User: What is the target, and where does the binder sit on it? Here are the sequences.

Target: MKIIYFSFTGNVRRFIKRTELENTLEITAENCMEPVHEPFIIVTGTIGFGEVPEPVQSFLEVNHQYIRGVAASGNRNWGLNFAKAGRTISEEYNVPLLMKFELHGKNKDVIEFKNKVGNFNENHGREKVQSY

Starting binder: MSKKEREREAEREAKALMFEYQRITDNISAEVMDEGIPLDDLLASSKKKLKQIKKLLKKILKHPAISEERKEFHKQSYKHYKKVVKKLEKLA

Computed backbone of the complex, before any changes:
């Protein structure tokens, strides 16, 4: 499973590095309009009062058919807006919100994310053989 | 410059103020989470950042394109980080 991520303050980048996952791509101003041709999970920070970052919005306008899930980082000091970008993406594109985590995440958050990605690969790696 | 263009410029300025405030406060919170930072370094960094967000708060509170609800949020956020720094001072 490909992991697409955006880091506003470096916290998401630090989280992704700690997962040690290999098939990752950071969204930048230079690549946010680039098509990808494979399923992905997006991991994003939350801006302001729960907003989806503009580079993430641009990326999803081009690539929305391939999104399979979302995880979001936020700061608990934002209260009800904590990691709200994840809920926004989940609702707009009808994909599961896999988890929310704070800033760069605790070790348990990294473990939980890796487990969720692993379960996703298991489910997507199975083919229906009995329809032959 | 048209009225519409002046409004868009004001909204961009308001966003920039609030983005910079968030960038600094997120970094305070991230450093507090990070168990590897010596307490004296954490306190010094947090004090500097608290001064920076105080200056930003003054600009936010005066900005015509920022709602009263969002201004109040930043007031309460600043009070929170002031308490964080006060707790660090007691531990140092």
């Amino acid at each position: 499973m490909k992991i697409i991520y955006f880091s506003f303050t470096g916290n998401v980048r630090r989280f992704i590095k700690r997962t040690e996952l290999e098939n990752t791509l950071e969204i930048t101003a230079e690549n946010c309009m680039e098509p990808v041709h494979e399923p992905f999970i997006i991991v994003t920070g939350t801006i302001g009062f729960g907003e989806v970052p503009e580079p993430v919005q641009s990326f999803l306008e081009v690539n929305h058919q391939y999104i399979r899930g979302v995880a979001a980082s936020g700061n608990r000091n934002w209260g009800l807006n904590f990691a709200k970008a994840g809920r926004t993406i989940s609702e707009e594109y009808n994909v599961p919100l896999l988890m929310k985590f704070e800033l760069h995440g605790k070790n348990k958050d990294v473990i939980e994310f890796k487990n969720k990605v692993g379960n996703f690969n298991e489910n997507h790696g199975r083919e229906k053989v009995q329809s032959y | 410059m048209s009225k519409k263009e002046r409004e868009r410029e004001a909204e961009r300025e308001a966003k920039a103020l609030m983005f910079e405030y968030q960038r600094i406060t997120d970094n305070i919170s991230a450093e507090v989470m990070d168990e590897g930072i010596p307490l004296d370094d954490l306190l010094a960094s947090s004090k500097k950042k608290l001064k920076q967000i105080k200056k930003l708060l003054k600009k936010i509170l005066k900005h015509p394109a920022i709602s009263e609800e969002r201004k109040e949020f930043h007031k309460q956020s600043y009070k929170h980080y002031k308490k964080v720094v006060k707790k660090l001072e007691k531990l140092a």

Expert: The target is NrdI from Staphylococcus aureus. Its site consists mostly of loops, with hydrophobic F8, I47, F49, W78 and L103 alongside polar T9, R14, N75 and N77. The structures and binding outcomes here are predictions, with no measurements behind them.

The 92-residue minibinder uses two helices. Helix 1 runs past target F8, T9 and L103, while helix 3 meets target F49, N77 and W78. We compare each variant with the working design, the best so far, beginning with your starting binder.

User: What happens with S to V at position 29 and D to I at position 34?

Expert: Predicted binding is weaker, so neither replacement stays. On helix 1, binder S29 only brushes target N75, N77 and L103, whereas valine packs against L103. In the following loop, binder D34 loses its salt bridge to target R14, and isoleucine merely grazes target H104. The added packing may not repay the lost charge pair.

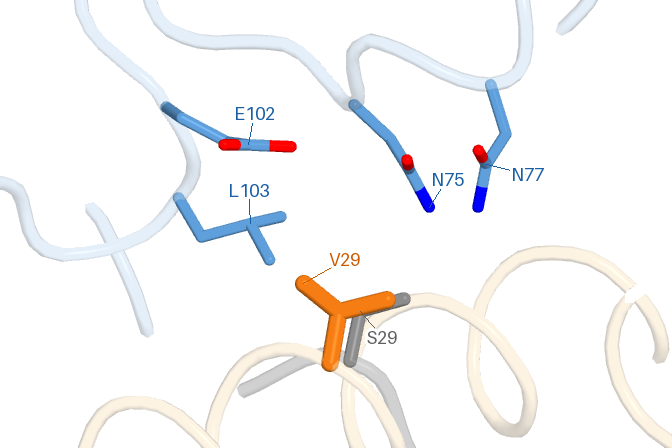
S to V at position 29 near target N75, N77 and L103, with the old side chain gray, the new one orange and target residues blue. The close-ups each come from a single predicted structure, whose polar contacts are dashed; the description keeps to bonds found in a majority of the models.

User: And S to L at position 29 with A to I at position 30?

Expert: Predicted binding is far weaker, and the variant is dropped. Binder S29 and A30 both lie by target L103, with alanine packed against it. Larger side chains may crowd this spot, but the variant cannot be placed reliably, so its contacts are unknown.

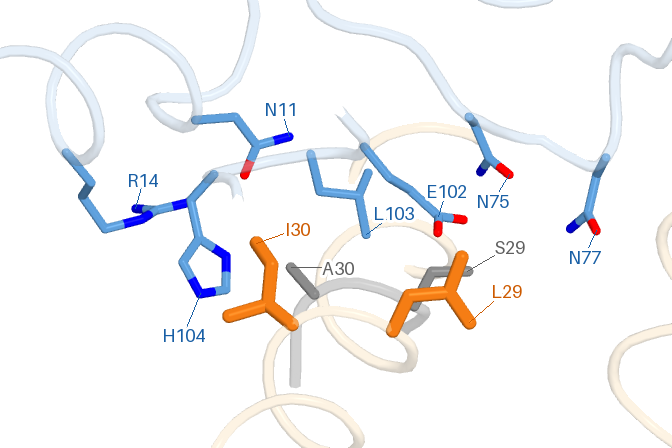
A to I at position 30 and S to L at position 29, with target N75, L103 and H104.

User: What about K to Y at position 15, T to N at position 25 and F to M at position 73?

Expert: This gives weaker predicted binding, so the working design stands. Binder Y15, like the lysine, hardly reaches the target, while N25 gains a hydrogen bond to target N77. On helix 3, binder F73 lies against target F49 and W78, but methionine keeps only F49. Losing the ring may matter, though other contacts shift too.

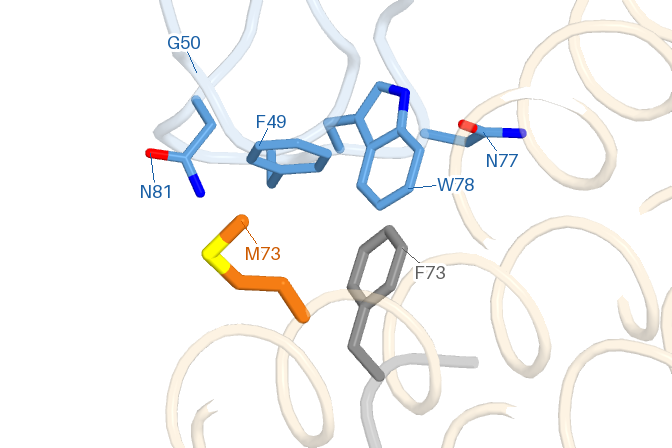
F to M at position 73, with target F49, N77 and W78.

User: How do R to M at position 23 and S to D at position 29 fare?

Expert: Predicted binding is about the same, and neither is kept. Binder M23 retains arginine's packing against target T9 and adds F8, while binder D29 hydrogen-bonds to target N75 and N77. Binder Y81 and H80 lose their respective bonds to those asparagines, perhaps cancelling the gains.

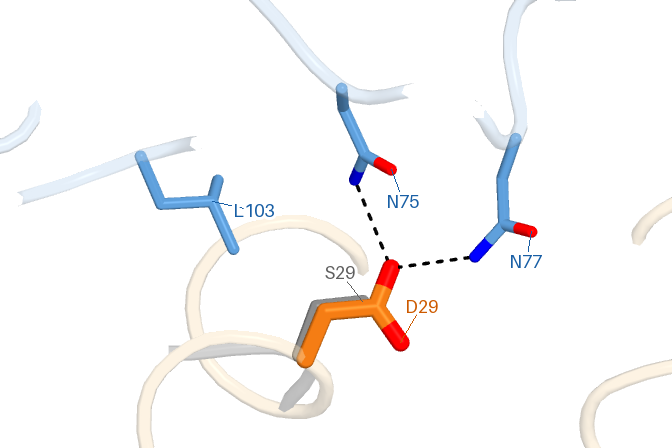
S to D at position 29, with target N75, N77 and L103.

User: What comes of Q to F at position 22 and S to I at position 29?

Expert: The pair makes predicted binding much weaker and is discarded. Binder Q22 hydrogen-bonds to the backbone of target T46 and G48. Phenylalanine rests against target G48, F49 and W78 but cannot make those bonds, plausibly leaving backbone groups unsatisfied. Binder I29 adds packing with target L103, yet may share the blame.

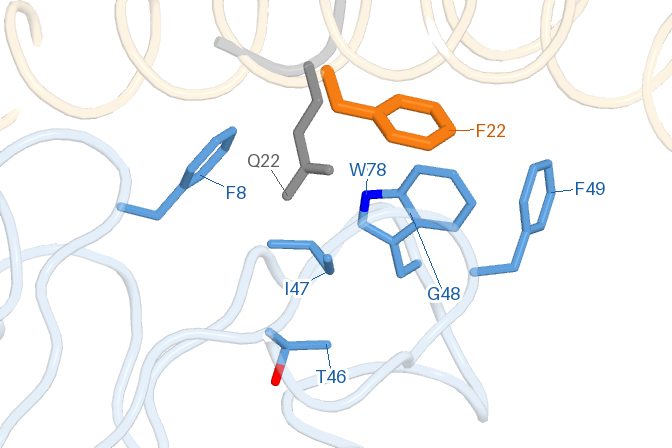
Q to F at position 22, with target F8, T46, G48, F49 and W78.

User: What about R to K at position 70 and H to F at position 74?

Expert: Predicted binding is stronger, and both enter the working design. These helix 3 positions contact target F49 before and after, but binder F74 also reaches target W78. A nonpolar ring probably suits this aromatic patch better than histidine, although its effect cannot be separated from the lysine's.

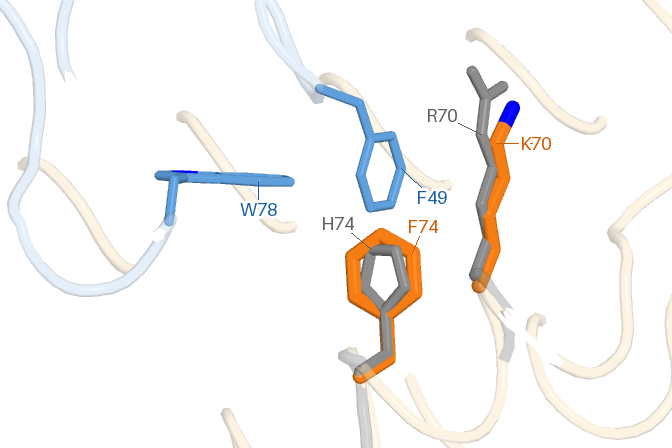
H to F at position 74 and R to K at position 70, with target F49 and W78.

User: And Y to W at position 21 with Q to G at position 76?

Expert: This variant has stronger predicted binding and becomes the working design. Neither position, on helices 1 and 3 respectively, holds a steady target contact before or after. Elsewhere, binder D26 gains a hydrogen bond to target T9 and binder F73 meets target N77, while binder A30 leaves target L103. The fit may shift indirectly, but the contacts give no clear cause.

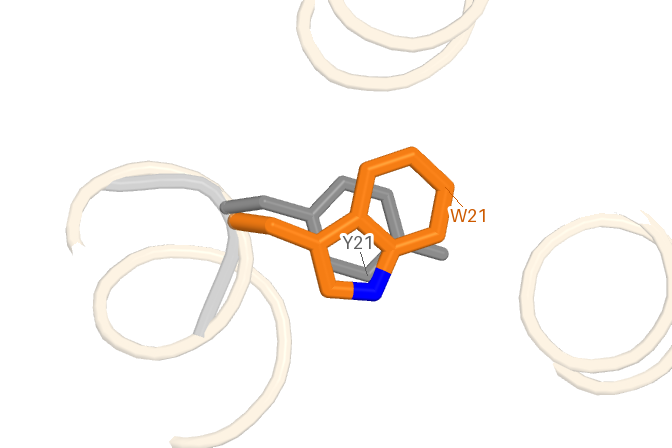
Y to W at position 21, with no target residue near enough to draw.

User: What do A to G at position 14, F to H at position 19 and E to D at position 35 do?

Expert: They leave predicted binding essentially unchanged and are not adopted. Binder positions 14 and 35 stay off the interface, and H19 packs against target F8 and I47 as phenylalanine does. Binder K15 gains a salt bridge to target E54, and binder R23 a bond to target F8's backbone, without evident net benefit.

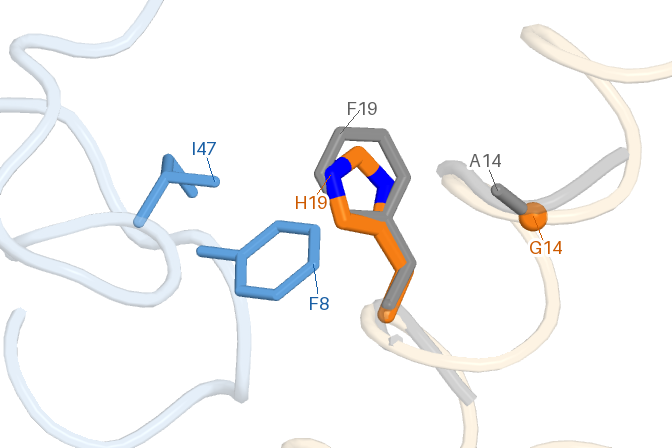
F to H at position 19 and A to G at position 14, with target F8 and I47.

User: How about R to G at position 23, S to N at position 29 and Y to H at position 81?

Expert: Predicted binding is much weaker, so none stays. Binder S29 hydrogen-bonds to target N75 in the working design, and asparagine adds target N77. However, binder H81 trades tyrosine's bond to target N75 and packing against N77 for a bond to N77, and the salt bridge to target R14 disappears. Binder position 23 remains marginal to the interface, but glycine could destabilize helix 1.

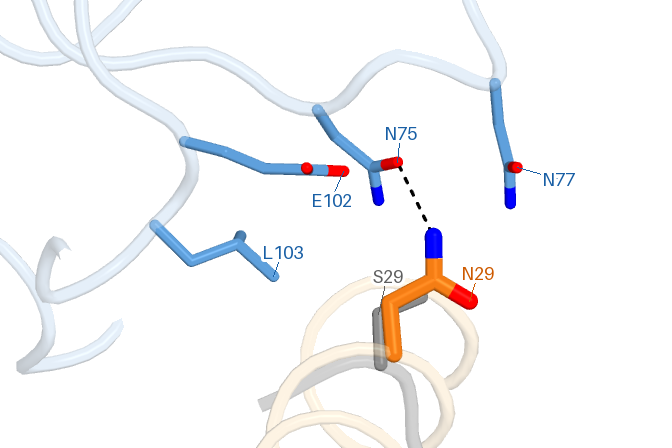
S to N at position 29, with target N75, N77 and L103.

User: What about A to G at position 14 and F to H at position 19, with N to F at position 27?

Expert: Predicted binding is slightly stronger, and all three join the working design. Binder H19 again preserves the packing with target F8 and I47, and G14 stays clear. Binder N27 grazes target T9, while phenylalanine there has no steady partner. These contacts do not explain the small gain.

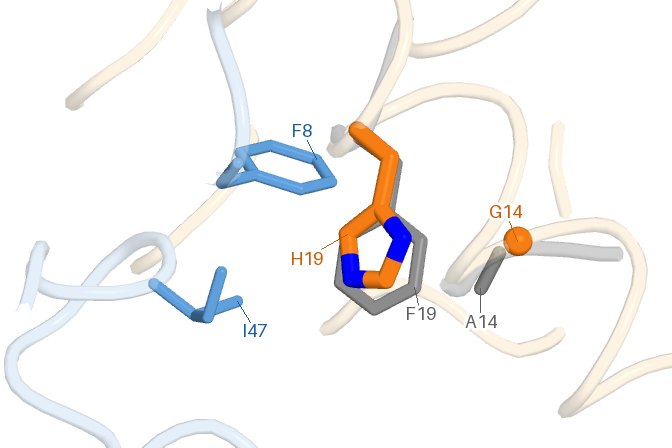
F to H at position 19 and A to G at position 14, shown with target F8 and I47.

User: And S to Q at position 77 with Y to L at position 81?

Expert: Predicted binding holds about level, so the working design is unchanged. Binder L81 loses tyrosine's contacts with target N75 and N77. Binder S77 hydrogen-bonds to target N77, whereas the longer glutamine bonds to that residue's backbone and packs against it, possibly compensating.

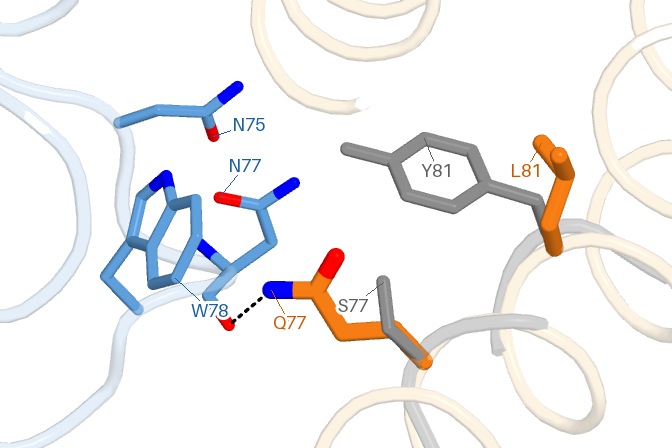
S to Q at position 77 and Y to L at position 81, with target N75, N77 and W78.

User: What follows from T to S at position 25 and F to S at position 73?

Expert: Far weaker predicted binding rules this variant out. Binder T25 only skims target N75, but binder F73 covers target F49 and W78, which a small, polar serine is unlikely to do. That is the likelier cause, although no dependable bound arrangement emerges to support it.

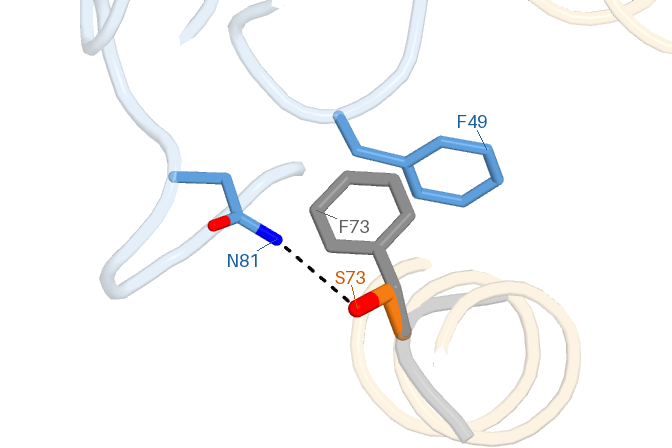
F to S at position 73, with the old binder laid onto the new pose, near target F49 and N81.

User: How do H to R at position 19 and S to T at position 77 fare?

Expert: Predicted binding is far weaker, and both are dropped. Binder R19 keeps target F8 but loses I47. Binder T77 loses serine's hydrogen bond to target N77, and binder Y81 stops packing there. Arginine may suit the hydrophobic patch poorly, and branched threonine may disturb the polar contacts.

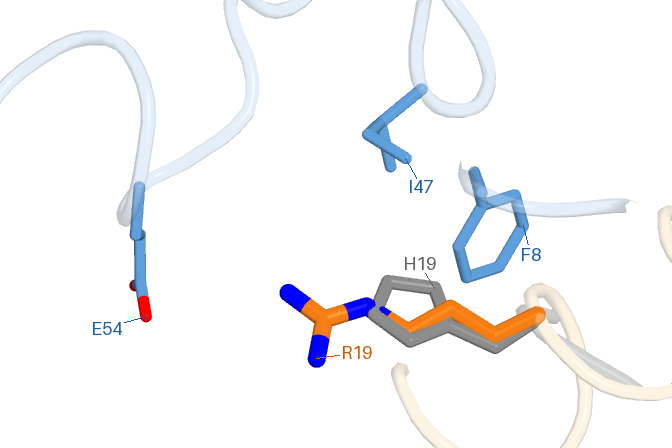
H to R at position 19, with target F8, I47 and E54.

User: What about M to Q at position 33 and Y to Q at position 81?

Expert: With these, predicted binding is weaker, so neither is retained. Binder M33 lies against target H104 and G105, while glutamine keeps H104 and bonds to the backbone of target E102 and G105. Binder Q81 loses tyrosine's hold on target N75 and N77, which may outweigh the new bonds.

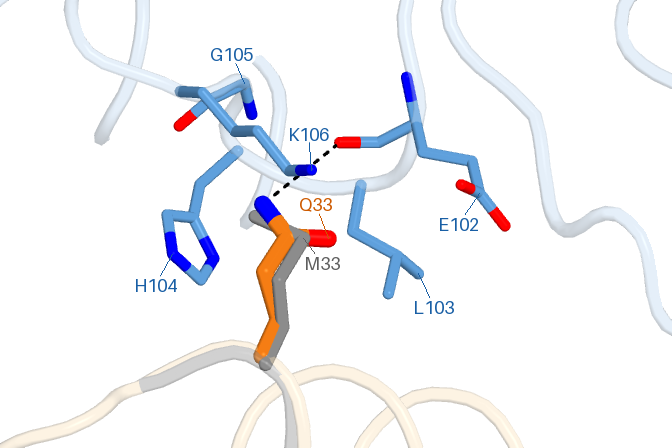
M to Q at position 33, with target E102, H104 and G105.

User: And H to Q at position 19 with R to L at position 23?

Expert: Predicted binding is slightly weaker, and the working design stands. Binder Q19 keeps target F8 but loses I47, while position 23 moves its packing from target F8 to T9. Thinner coverage of that hydrophobic patch may account for the slip.

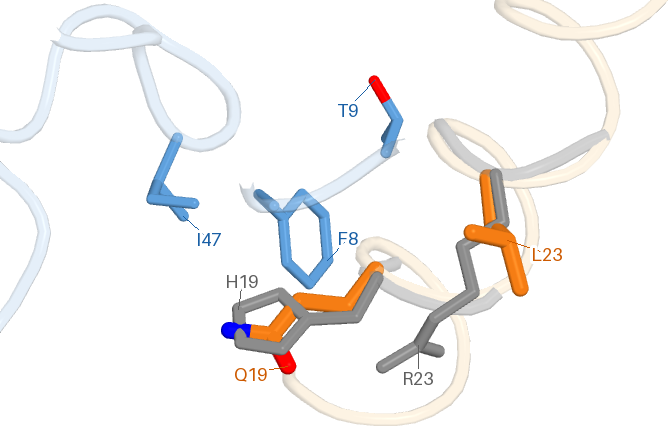
H to Q at position 19 and R to L at position 23, with target F8, T9 and I47.

User: What happens with H to F at position 19, Q to L at position 22 and S to L at position 77?

Expert: Predicted binding becomes much weaker, and the variant is set aside. Its placement is too uncertain to read contacts from. Earlier working designs accommodate F19, so suspicion falls on the leucines, which cannot reproduce binder Q22's bonds to the target backbone or binder S77's bond to target N77.

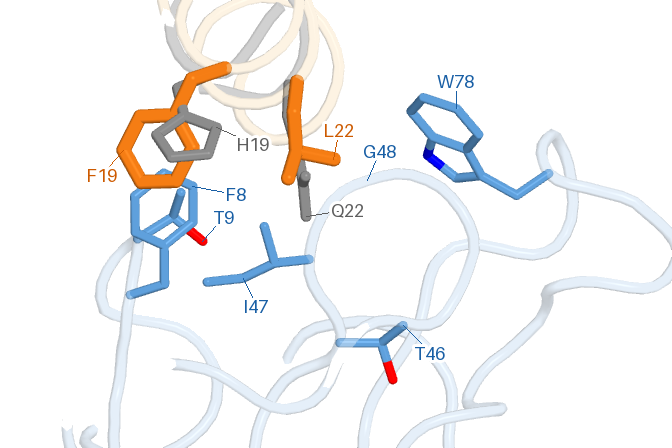
Q to L at position 22 and H to F at position 19, with target F8, T46, I47, G48 and W78.

User: How about S to L at position 29 and H to T at position 80?

Expert: The result is far weaker predicted binding, so neither carries forward. Binder L29 loses serine's hydrogen bond to target N75, and binder Y81 loses its contacts with target N75 and N77. Binder T80 gives up only a glancing contact with target N77, suggesting that leucine is what disrupts this polar cluster.

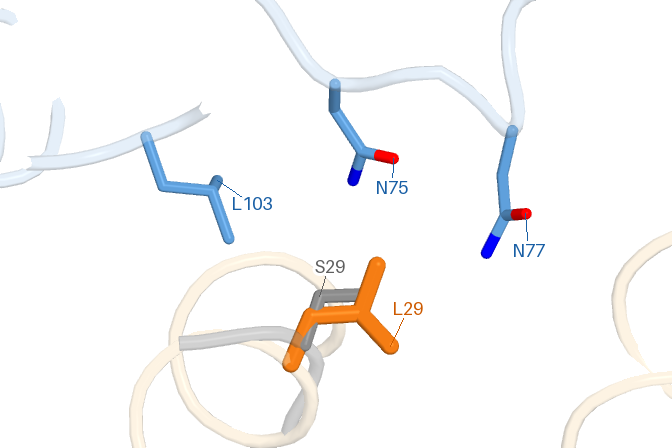
S to L at position 29, with target N75, N77 and L103.

User: Which design is best overall?

Expert: The working design carrying G14, H19, W21, F27, K70, F74 and G76 is best, with far stronger predicted binding than the start and a confidently modelled interface.

Its sequence is: MSKKEREREAEREGKALMHEWQRITDFISAEVMDEGIPLDDLLASSKKKLKQIKKLLKKILKHPAISEEKKEFFKGSYKHYKKVVKKLEKLA

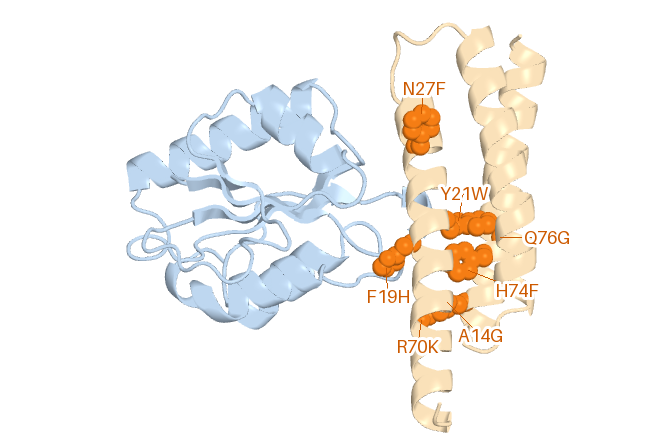
The whole final complex, with the target pale blue, the binder pale orange and side chains that differ from the start as orange spheres.

User: What does this target want from a binder?

Expert: The predictions favor aromatic rings at binder positions 73 and 74 against target F49 and W78, with K70 alongside, and histidine or phenylalanine at binder position 19 against target F8 and I47.

They also favor well-placed polar groups. Binder Q22 bonds to the backbone of target T46 and G48, and binder D26 to target T9 and N75. Binder S29, S77 and Y81 serve target N75 and N77, though the binder pair Q77 and L81 is tolerated. At the edges, binder M33 covers target H104 and G105, while binder K15 and D34 pair with target E54 and R14.

Because the replacements come in groups, single-position lessons are inferences. Still, the predictions favor avoiding hydrophobic side chains at binder positions 22 and 29, keeping the ring at 73, and being wary of extra packing that costs existing hydrogen bonds or salt bridges.